# Shaping a nanobody against ribosomal protein bS6

The starting design is a nanobody (VHH) that sits against an acidic, largely helical patch of small ribosomal subunit protein bS6, from Bacteria candidate phyla. All structures and outcomes here are computed predictions, judged at the interface rather than measured.

Target sequence: MCVKPYELVVLLHPDLEIDVDTPIAAVEKLIKGVGGTISKRDNWGKKRLAYPVRKQQFGIYIYFEVELDPQQIRPLEAALRITEEVMRFLIVNRVVEHRKPLDTPKQKEVTAAAEPAAEEGK

Starting binder: EVQLVESGGGLVQTGDSLRLSCAASGSTFGISIWAWFRQAPGKQRELVARVYSDGTINYADFAKVRFTISRDTAKQTVYLQMSSLRPEDTAVYYCAVALGRRAYWGQGTQVTVSS

Backbone model:
């Protein structure tokens, strides 16, 4: 089984602030339903949006680091797309930087990922 | 439409107790969650406690020992009993309810705890 690391950011409806744990658990269930595992979950909080989403000026951002089979990305996206509590989502590759040891000054990161939000998405 | 009226805030000293009340009126049938949140200056609004219609209660870690949420269903009122208050508890305290997919919030009541 080939699993790869990903970052998932979901934007939840702001009214869910009262019980954010319930929709988070629903998203976690979808991730586990496609064989994914969750290594990190972080509630980034309610933020004002740069433009309205579903007529909402605010949303709750939840960040996940997950491991799943790349072939399951499309099914997970489909499940998230029909989840009413989720207004938006983004799934991107999580690049685990592994710097090579040097006898001299450390090598800088040479490449940002093609998906900048995913490479920085924490 | 639900209207929420908070009361009981004020200025108190470290170590004091204070009881907040929140009365709901209007179309209150079907409220599934009653909650208290607080927001200190410069901080994000955070959960203090919530009670579900089935009686399940969740507390934030900072509230578990010192605060008690309770509900009077006949009066459609939720309470927050705060004890052993500290300056870090200074915040605007908000009552909130969930009804269906909607959330309703009160205007908040200021609690100030001086040393």
């Amino acid at each position: 089984m080939c699993v790869k690391p990903y970052e998932l950011v979901v934007l939840l409806h702001p009214d869910l602030e009262i019980d954010v744990d319930t929709p988070i658990a629903a998203v976690e269930k979808l991730i586990k339903g496609v064989g994914g595992t969750i290594s990190k979950r972080d509630n980034w909080g309610k933020k004002r949006l740069a433009y309205p989403v579903r007529k909402q000026q605010f949303g709750i951002y939840i960040y996940f680091e997950v491991e799943l089979d790349p072939q399951q990305i499309r099914p997970l996206e489909a499940a998230l797309r029909i989840t009413e509590e989720v207004m938006r989502f983004l799934i991107v590759n999580r690049v685990v930087e592994h710097r090579k040891p040097l006898d001299t000054p450390k090598q800088k990161e040479v490449t940002a990922a093609a998906e900048p939000a995913a490479e920085e998405g924490k | 439409e639900v209207q929420l009226v908070e009361s009981g805030g004020g200025l108190v000293q470290t170590g004091d107790s204070l009881r907040l009340s929140c009365a709901a009126s209007g179309s209150t049938f079907g409220i599934s969650i009653w909650a208290w949140f607080r927001q200190a200056p410069g901080k994000q609004r955070e959960l203090v406690a919530r009670v579900y219609s089935d009686g399940t209660i969740n507390y934030a870690d900072f509230a578990k020992v010192r605060f008690t949420i309770s509900r009077d269903t006949a009066k459609q009122t939720v309470y927050l009993q705060m004890s052993s208050l500290r300056p870090e508890d200074t915040a605007v305290y908000y009552c909130a309810v969930a009804l269906g997919r909607r959330a309703y919030w009160g205007q908040g009541t200021q609690v100030t705890v001086s040393s």

Residues are numbered sequentially along each chain, not by an antibody scheme.

The target's hydrophobic I18 lies against binder I33, F37, A96, A98 and A103. Around it, binder arginines form salt bridges with target acids: R45 with E17, R50 with D19 and D21, and R101 with E84. Binder Y52 hydrogen-bonds to target D19, and the framework residues F37 and W105 rest against target E17.

Each trial modifies the best design so far, called the reference, and is compared with it.

## Trial 1: F29D, R50N and N58K

Binder R50, in CDR2, pairs with target D19 and D21 and hydrogen-bonds to the I18 backbone. Binder F29 and N58 make no lasting contact. Following these changes, predicted binding is sharply reduced, and the reference stays. No reliable pose emerges, so the cause cannot be traced to R50 or any other single position.

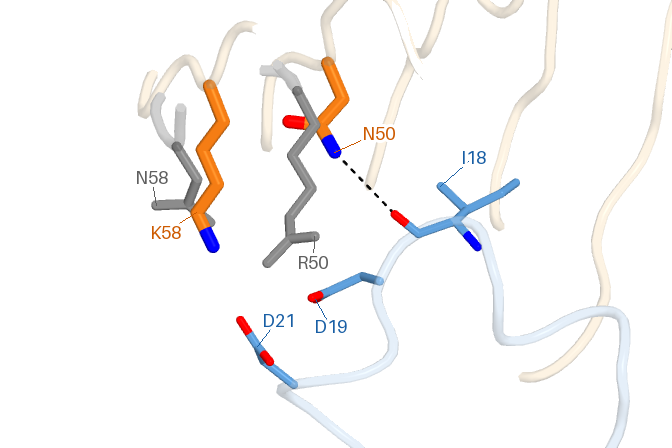
Binder changes R50N and N58K near target I18, D19 and D21, with old side chains gray, new ones orange and target residues blue. In every panel, a dashed line is a polar contact in that particular model; some don't hold up in repeat predictions, and the text doesn't count them.

## Trial 2: V97F, R101K and R102P

In the binder's CDR3, V97 grazes target I18, R101 pairs with target E84, and R102 brushes target D15. Swapped into the reference, these changes severely impair modelled binding and are dropped. The binder has no dependable placement. Added bulk and a backbone-restricting proline may distort the loop, though neither is tested alone.

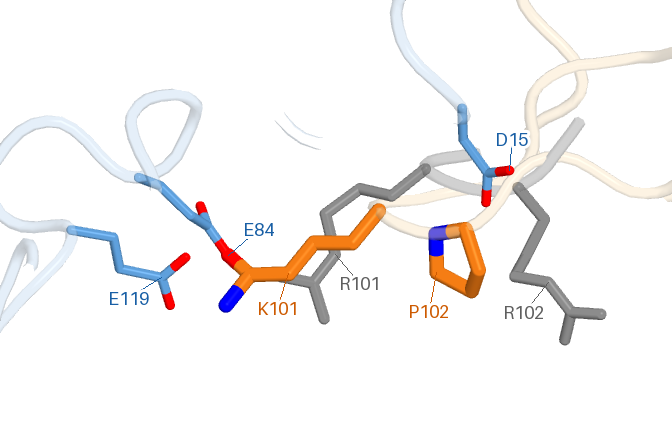
R101K and R102P with target D15, E84 and E119.

## Trial 3: T28I, I31A and I33V

Of these CDR1 residues, only I33 consistently touches the target, at I18 and D19. Compared with the reference, the set produces looser predicted binding and is not kept. The pose is uncertain, leaving no new contacts to interpret.

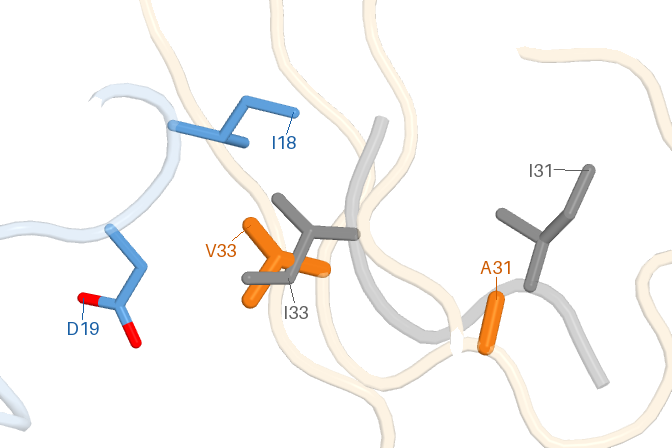
I33V and I31A with target I18 and D19.

## Trial 4: I33V

This change alone removes a carbon from the side chain lying against target I18 and D19. When I33V is modelled, the complex is destabilized, so isoleucine stays. Again no trustworthy pose appears. Valine may fill the space less well in these surroundings, which could also account for trial 3.

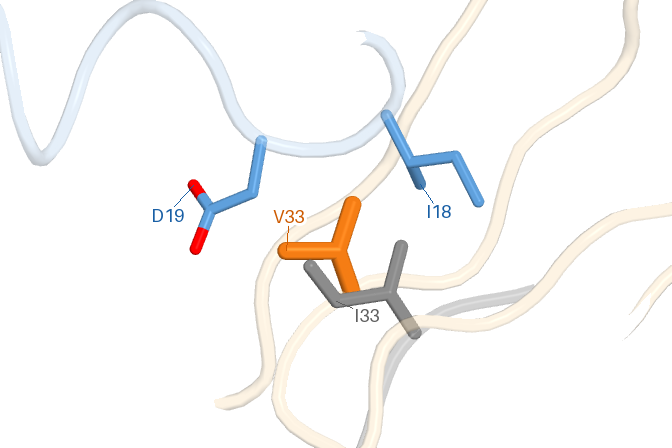
I33V beside target I18 and D19.

## Trial 5: Y52K

Binder Y52, in CDR2, leans on target D19 and hydrogen-bonds to it. Introduced into this binder, Y52K is a setback for predicted binding and is not kept. Lysine forms a salt bridge with D19, but the ring's packing disappears and binder A103 loses target I18. Here the new charge pair apparently does not repay the lost packing.

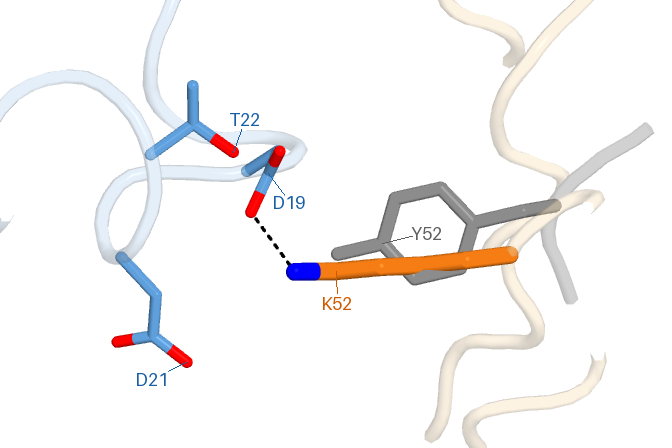
Y52K with target D19, D21 and T22.

## Trial 6: R50I, Y52S and R101K

Binder R50 and Y52 both hold target D19, with R50 also reaching I18 and D21, while binder R101 pairs with target E84. Following these changes, computed binding is greatly reduced, and the reference stands. No pose can be trusted. Plausibly, uncharged isoleucine and short serine leave the target's acids short of partners.

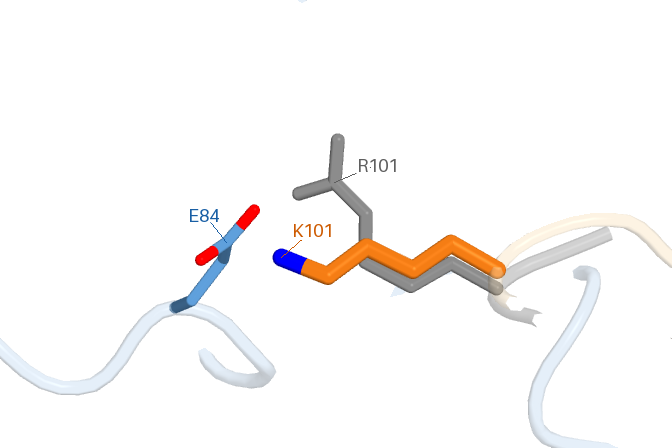
R101K near target E84, with the variant overlaid on the reference pose.

## Trial 7: S32T, A96G and A98Y

Both CDR3 alanines touch target I18, while S32, in CDR1, has no regular partner. Swapped into the reference, the changes boost predicted binding, and this variant becomes the reference.

Binder Y98 covers target D15 and I18, G96 only grazes I18, and T32 remains unengaged. Binder A35 and W105 now meet I18, while A103 leaves it and W105 leaves target E17. The ring may supply a broader nonpolar surface as glycine makes room for I18 to settle, but the credit belongs to the set.

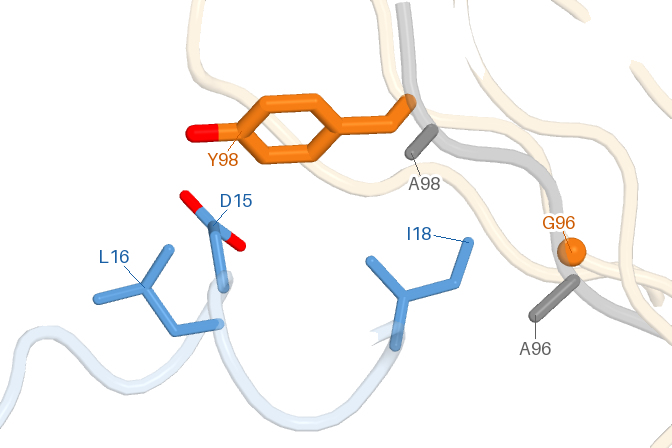
A98Y and A96G with target D15, L16 and I18.

## Trial 8: A35L, R50P and Y98D

All three binder residues contact target I18; R50 also pairs with target D19 and D21, and Y98 covers target D15. Compared with the reference, this set produces much looser predicted binding and is discarded. With no credible pose, only chemistry offers suggestions: leucine may crowd I18, proline cannot donate a hydrogen bond, and aspartate brings negative charge to an acidic patch.

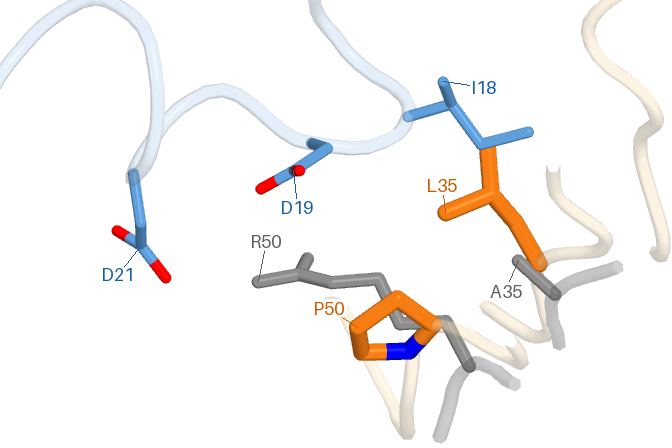
R50P and A35L near target I18, D19 and D21, with the variant overlaid on the reference pose.

## Trial 9: Y52K

Binder Y52 still rests on target D19 and hydrogen-bonds to it. When Y52K is modelled in this reference, the complex is stabilized, and the change is carried forward. Lysine pairs with D19 as in trial 5, but now also hydrogen-bonds to target T22. The repacking around target I18 may position it better. The same change can have opposite effects in different backgrounds.

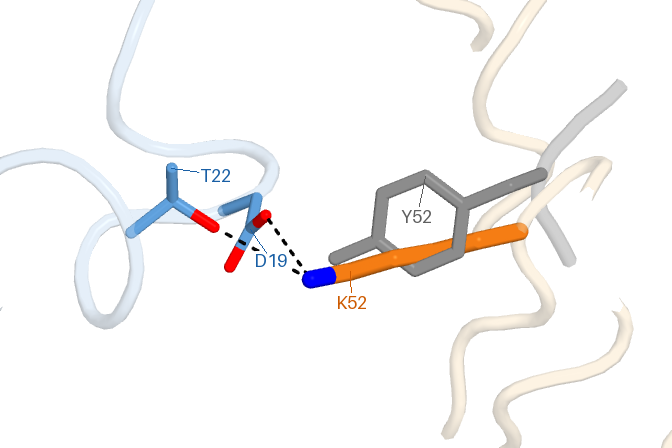
Y52K with target D19 and T22.

## Trial 10: I33V

Binder I33 lies against target I18 and D19 in this reference too. Introduced here, I33V is a setback for modelled binding and is not kept. Valine retains both neighbours, binder K52 gains packing against D19, and binder R101 adds a salt bridge to target E85. These contacts do not explain the decline.

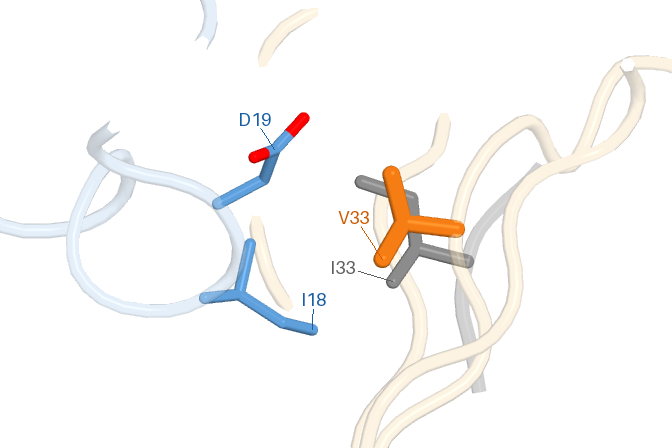
I33V with target I18 and D19.

## Trial 11: V97K

Binder V97, in CDR3, only skims target I18. Following V97K, predicted binding is drastically reduced, so valine stays. The variant finds no reliable pose. Since the set containing V97F also fared badly, this valine may support the loop's shape in a space unsuited to longer side chains.

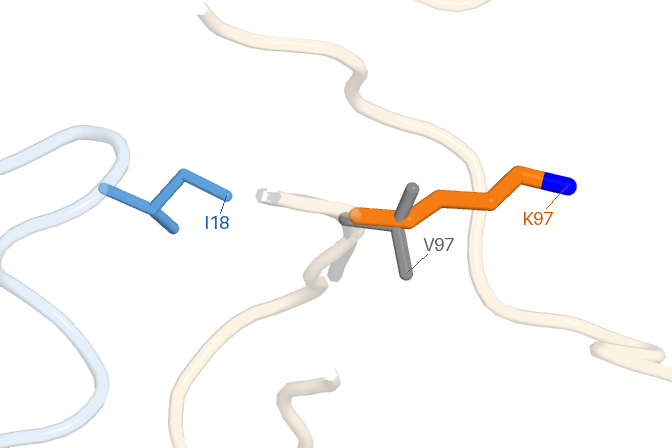
V97K near target I18, with the variant overlaid on the reference pose.

## Trial 12: I33H

A polar ring replaces the CDR1 isoleucine that touches target I18 and D19. Swapped into the reference, I33H impairs computed binding and is dropped. Histidine hydrogen-bonds to D19 but leaves I18. Binder A35 also loses I18, R50 loses target D21, and K52 loses target T22. Those losses seem to outweigh the gains, which include contacts with target E17 and E85.

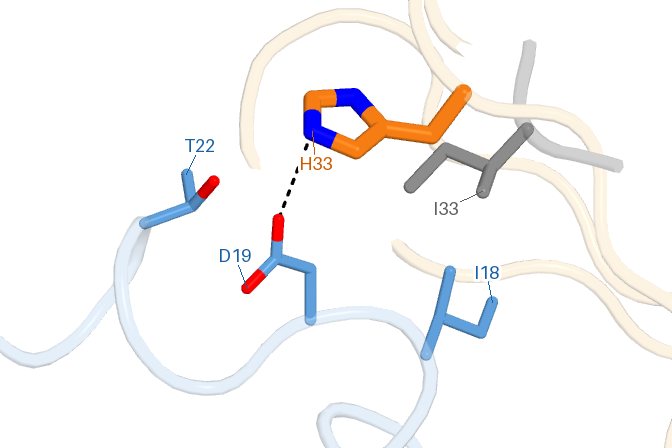
I33H with target I18, D19 and T22.

## Trial 13: I33V, R102K and A103V

Binder I33 touches target I18 and D19. Binder R102 brushes target D15, which binder A103 holds through packing and a backbone hydrogen bond. Compared with the reference, these changes produce looser predicted binding and are not kept.

Binder K102 pairs with target E84, V103 spreads over target D15, L16 and I18, and Y98 extends its reach. However, binder R45 loses its salt bridge to target E17, and R50 its packing against target D19. These losses, or the I33V penalty seen in trial 10, may outweigh the additions.

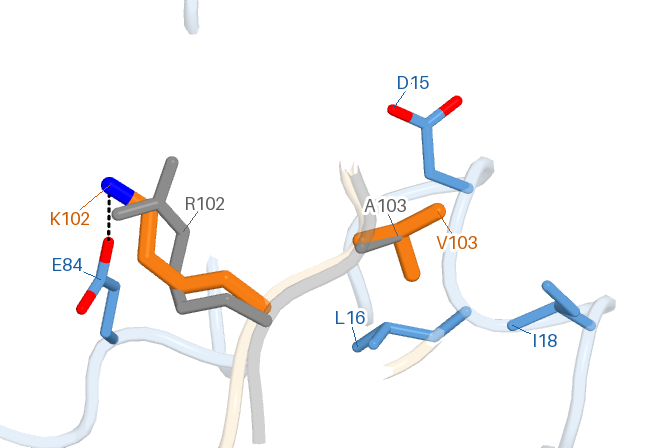
A103V and R102K with target D15, L16, I18 and E84, the old binder overlaid on the new pose.

## Trial 14: G96R, R102Y and A103S

In CDR3, G96 grazes target I18, while R102 brushes target D15 and A103 holds it. When these changes are modelled, the complex is strongly destabilized, and the reference stays. No convincing placement emerges. Arginine may crowd the space beside I18, where alanine and glycine both fit, but its effect is not isolated.

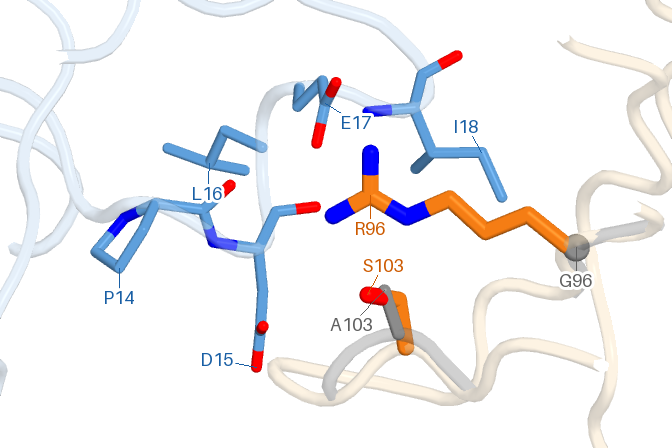
G96R and A103S near target P14, D15, L16, E17 and I18, with the variant overlaid on the reference pose.

## Trial 15: I33V, R50K and R101H

Binder I33 and R50 share target I18 and D19; R50 also pairs with target D21, and R101 with target E84. Introduced together, the changes are roughly neutral for predicted binding, so the reference remains.

The pose shifts. Binder V33 and K50 retain only D19, while H101 touches target E84 and hydrogen-bonds to E85. Binder Y98 gains target D19, T22 and P23, but binder K52 and A103 lose their hydrogen bonds. New packing seems to balance the lost polar contacts.

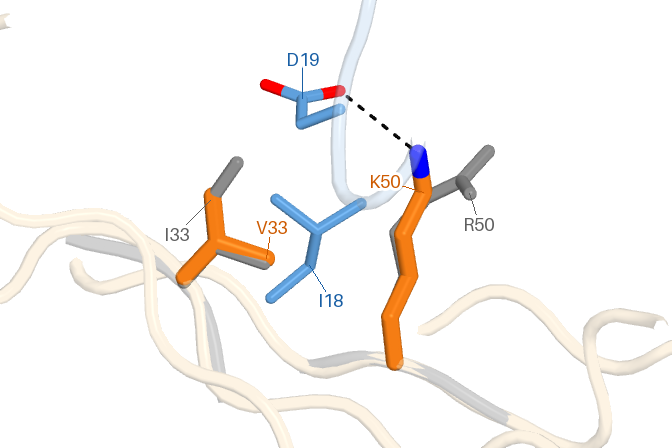
R50K and I33V with target I18 and D19, the old binder overlaid on the new pose.

## Trial 16: I33V, R50N and N58K

Binder I33 touches target I18 and D19, R50 holds the target's I18 backbone, D19 and D21, and N58 has no lasting partner. Following these changes, predicted binding is enhanced, and the variant becomes the reference.

Binder N50 preserves the hydrogen bond to the I18 backbone, and K58 takes over the D21 salt bridge. Binder K52 adds packing to its pairing with D19, now V33's only partner. The arginine's jobs appear to be shared out across CDR2. R50N and N58K also featured in trial 1, where there was no K52 to cover D19, although those designs differ elsewhere too.

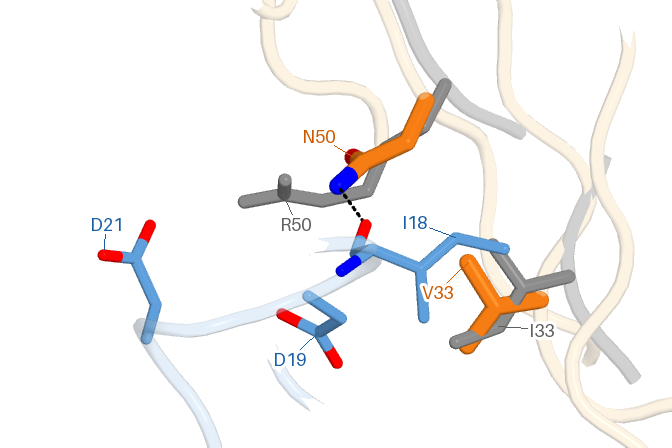
R50N and I33V with target I18, D19 and D21.

## Trial 17: T28I, F29D and T56V

Binder T28 and F29, in CDR1, and T56, in CDR2, make no persistent target contact. Swapped into the reference, the changes do not appreciably alter modelled binding and are not adopted. The new residues also stay off the target. This variant contains every change from trial 1, so that earlier loss evidently depends on background.

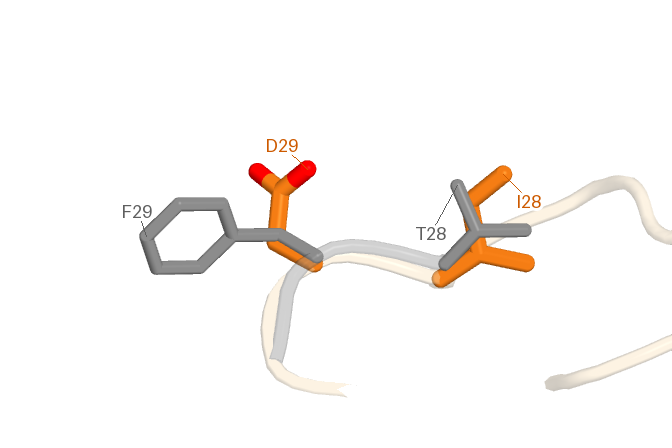
T28I and F29D, with the old binder overlaid on the new pose and no target residue near enough to draw.

## Trial 18: S53R

Binder S53 neighbours K52 but has no consistent target partner. Compared with the reference, S53R produces about equivalent predicted binding, and serine stays. Arginine finds no partner either, suggesting that extra positive charge does little unless it reaches an acid.

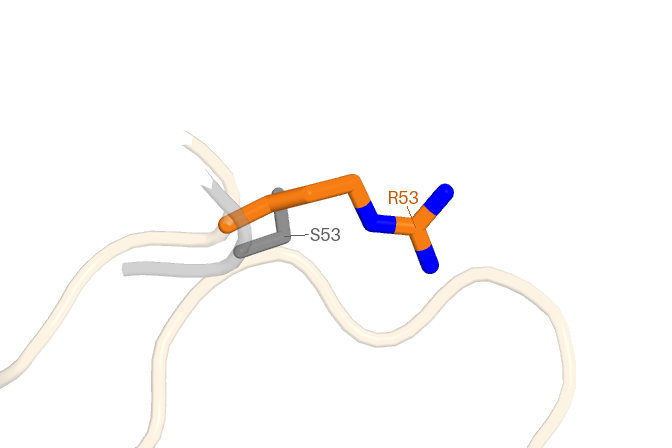
S53R, with no target residue near enough to draw.

## The final design

The best design is the one from trial 16, carrying S32T, I33V, R50N, Y52K, N58K, A96G and A98Y. It is predicted to bind far better than the start, and its interface is modelled with moderate confidence.

Final binder: EVQLVESGGGLVQTGDSLRLSCAASGSTFGITVWAWFRQAPGKQRELVANVKSDGTIKYADFAKVRFTISRDTAKQTVYLQMSSLRPEDTAVYYCGVYLGRRAYWGQGTQVTVSS

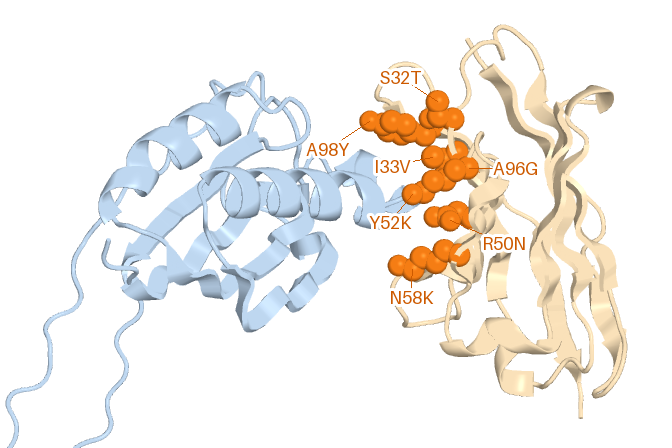
The whole final complex, with the target pale blue, the binder pale orange and side chains that differ from the start as orange spheres.

## What this target wants from a binder

The predictions favor a nonpolar cradle for target I18, built from the binder's small A35 and aromatic F37, Y98 and W105. Position 96 is best kept small and 97 left as valine. Binder N50 supplies a hydrogen bond to the I18 backbone, while Y98 and A103 hold target D15.

Around that cradle, they favor positive side chains placed within reach of the target's acids: binder R45 for target E17, K52 for D19, K58 for D21 and R101 for E84.

They argue against lysine at binder position 97 and histidine at 33. More tentatively, because these changes come in sets, they disfavor bulk at 35, 96 or 97, proline at 50 or 102, an acid at 98, and removing R50's charge without another positive partner for target D19. Background matters throughout: Y52K helps only in the repacked design, and I33V, though present in the final binder, lowers predicted binding whenever it is tried alone.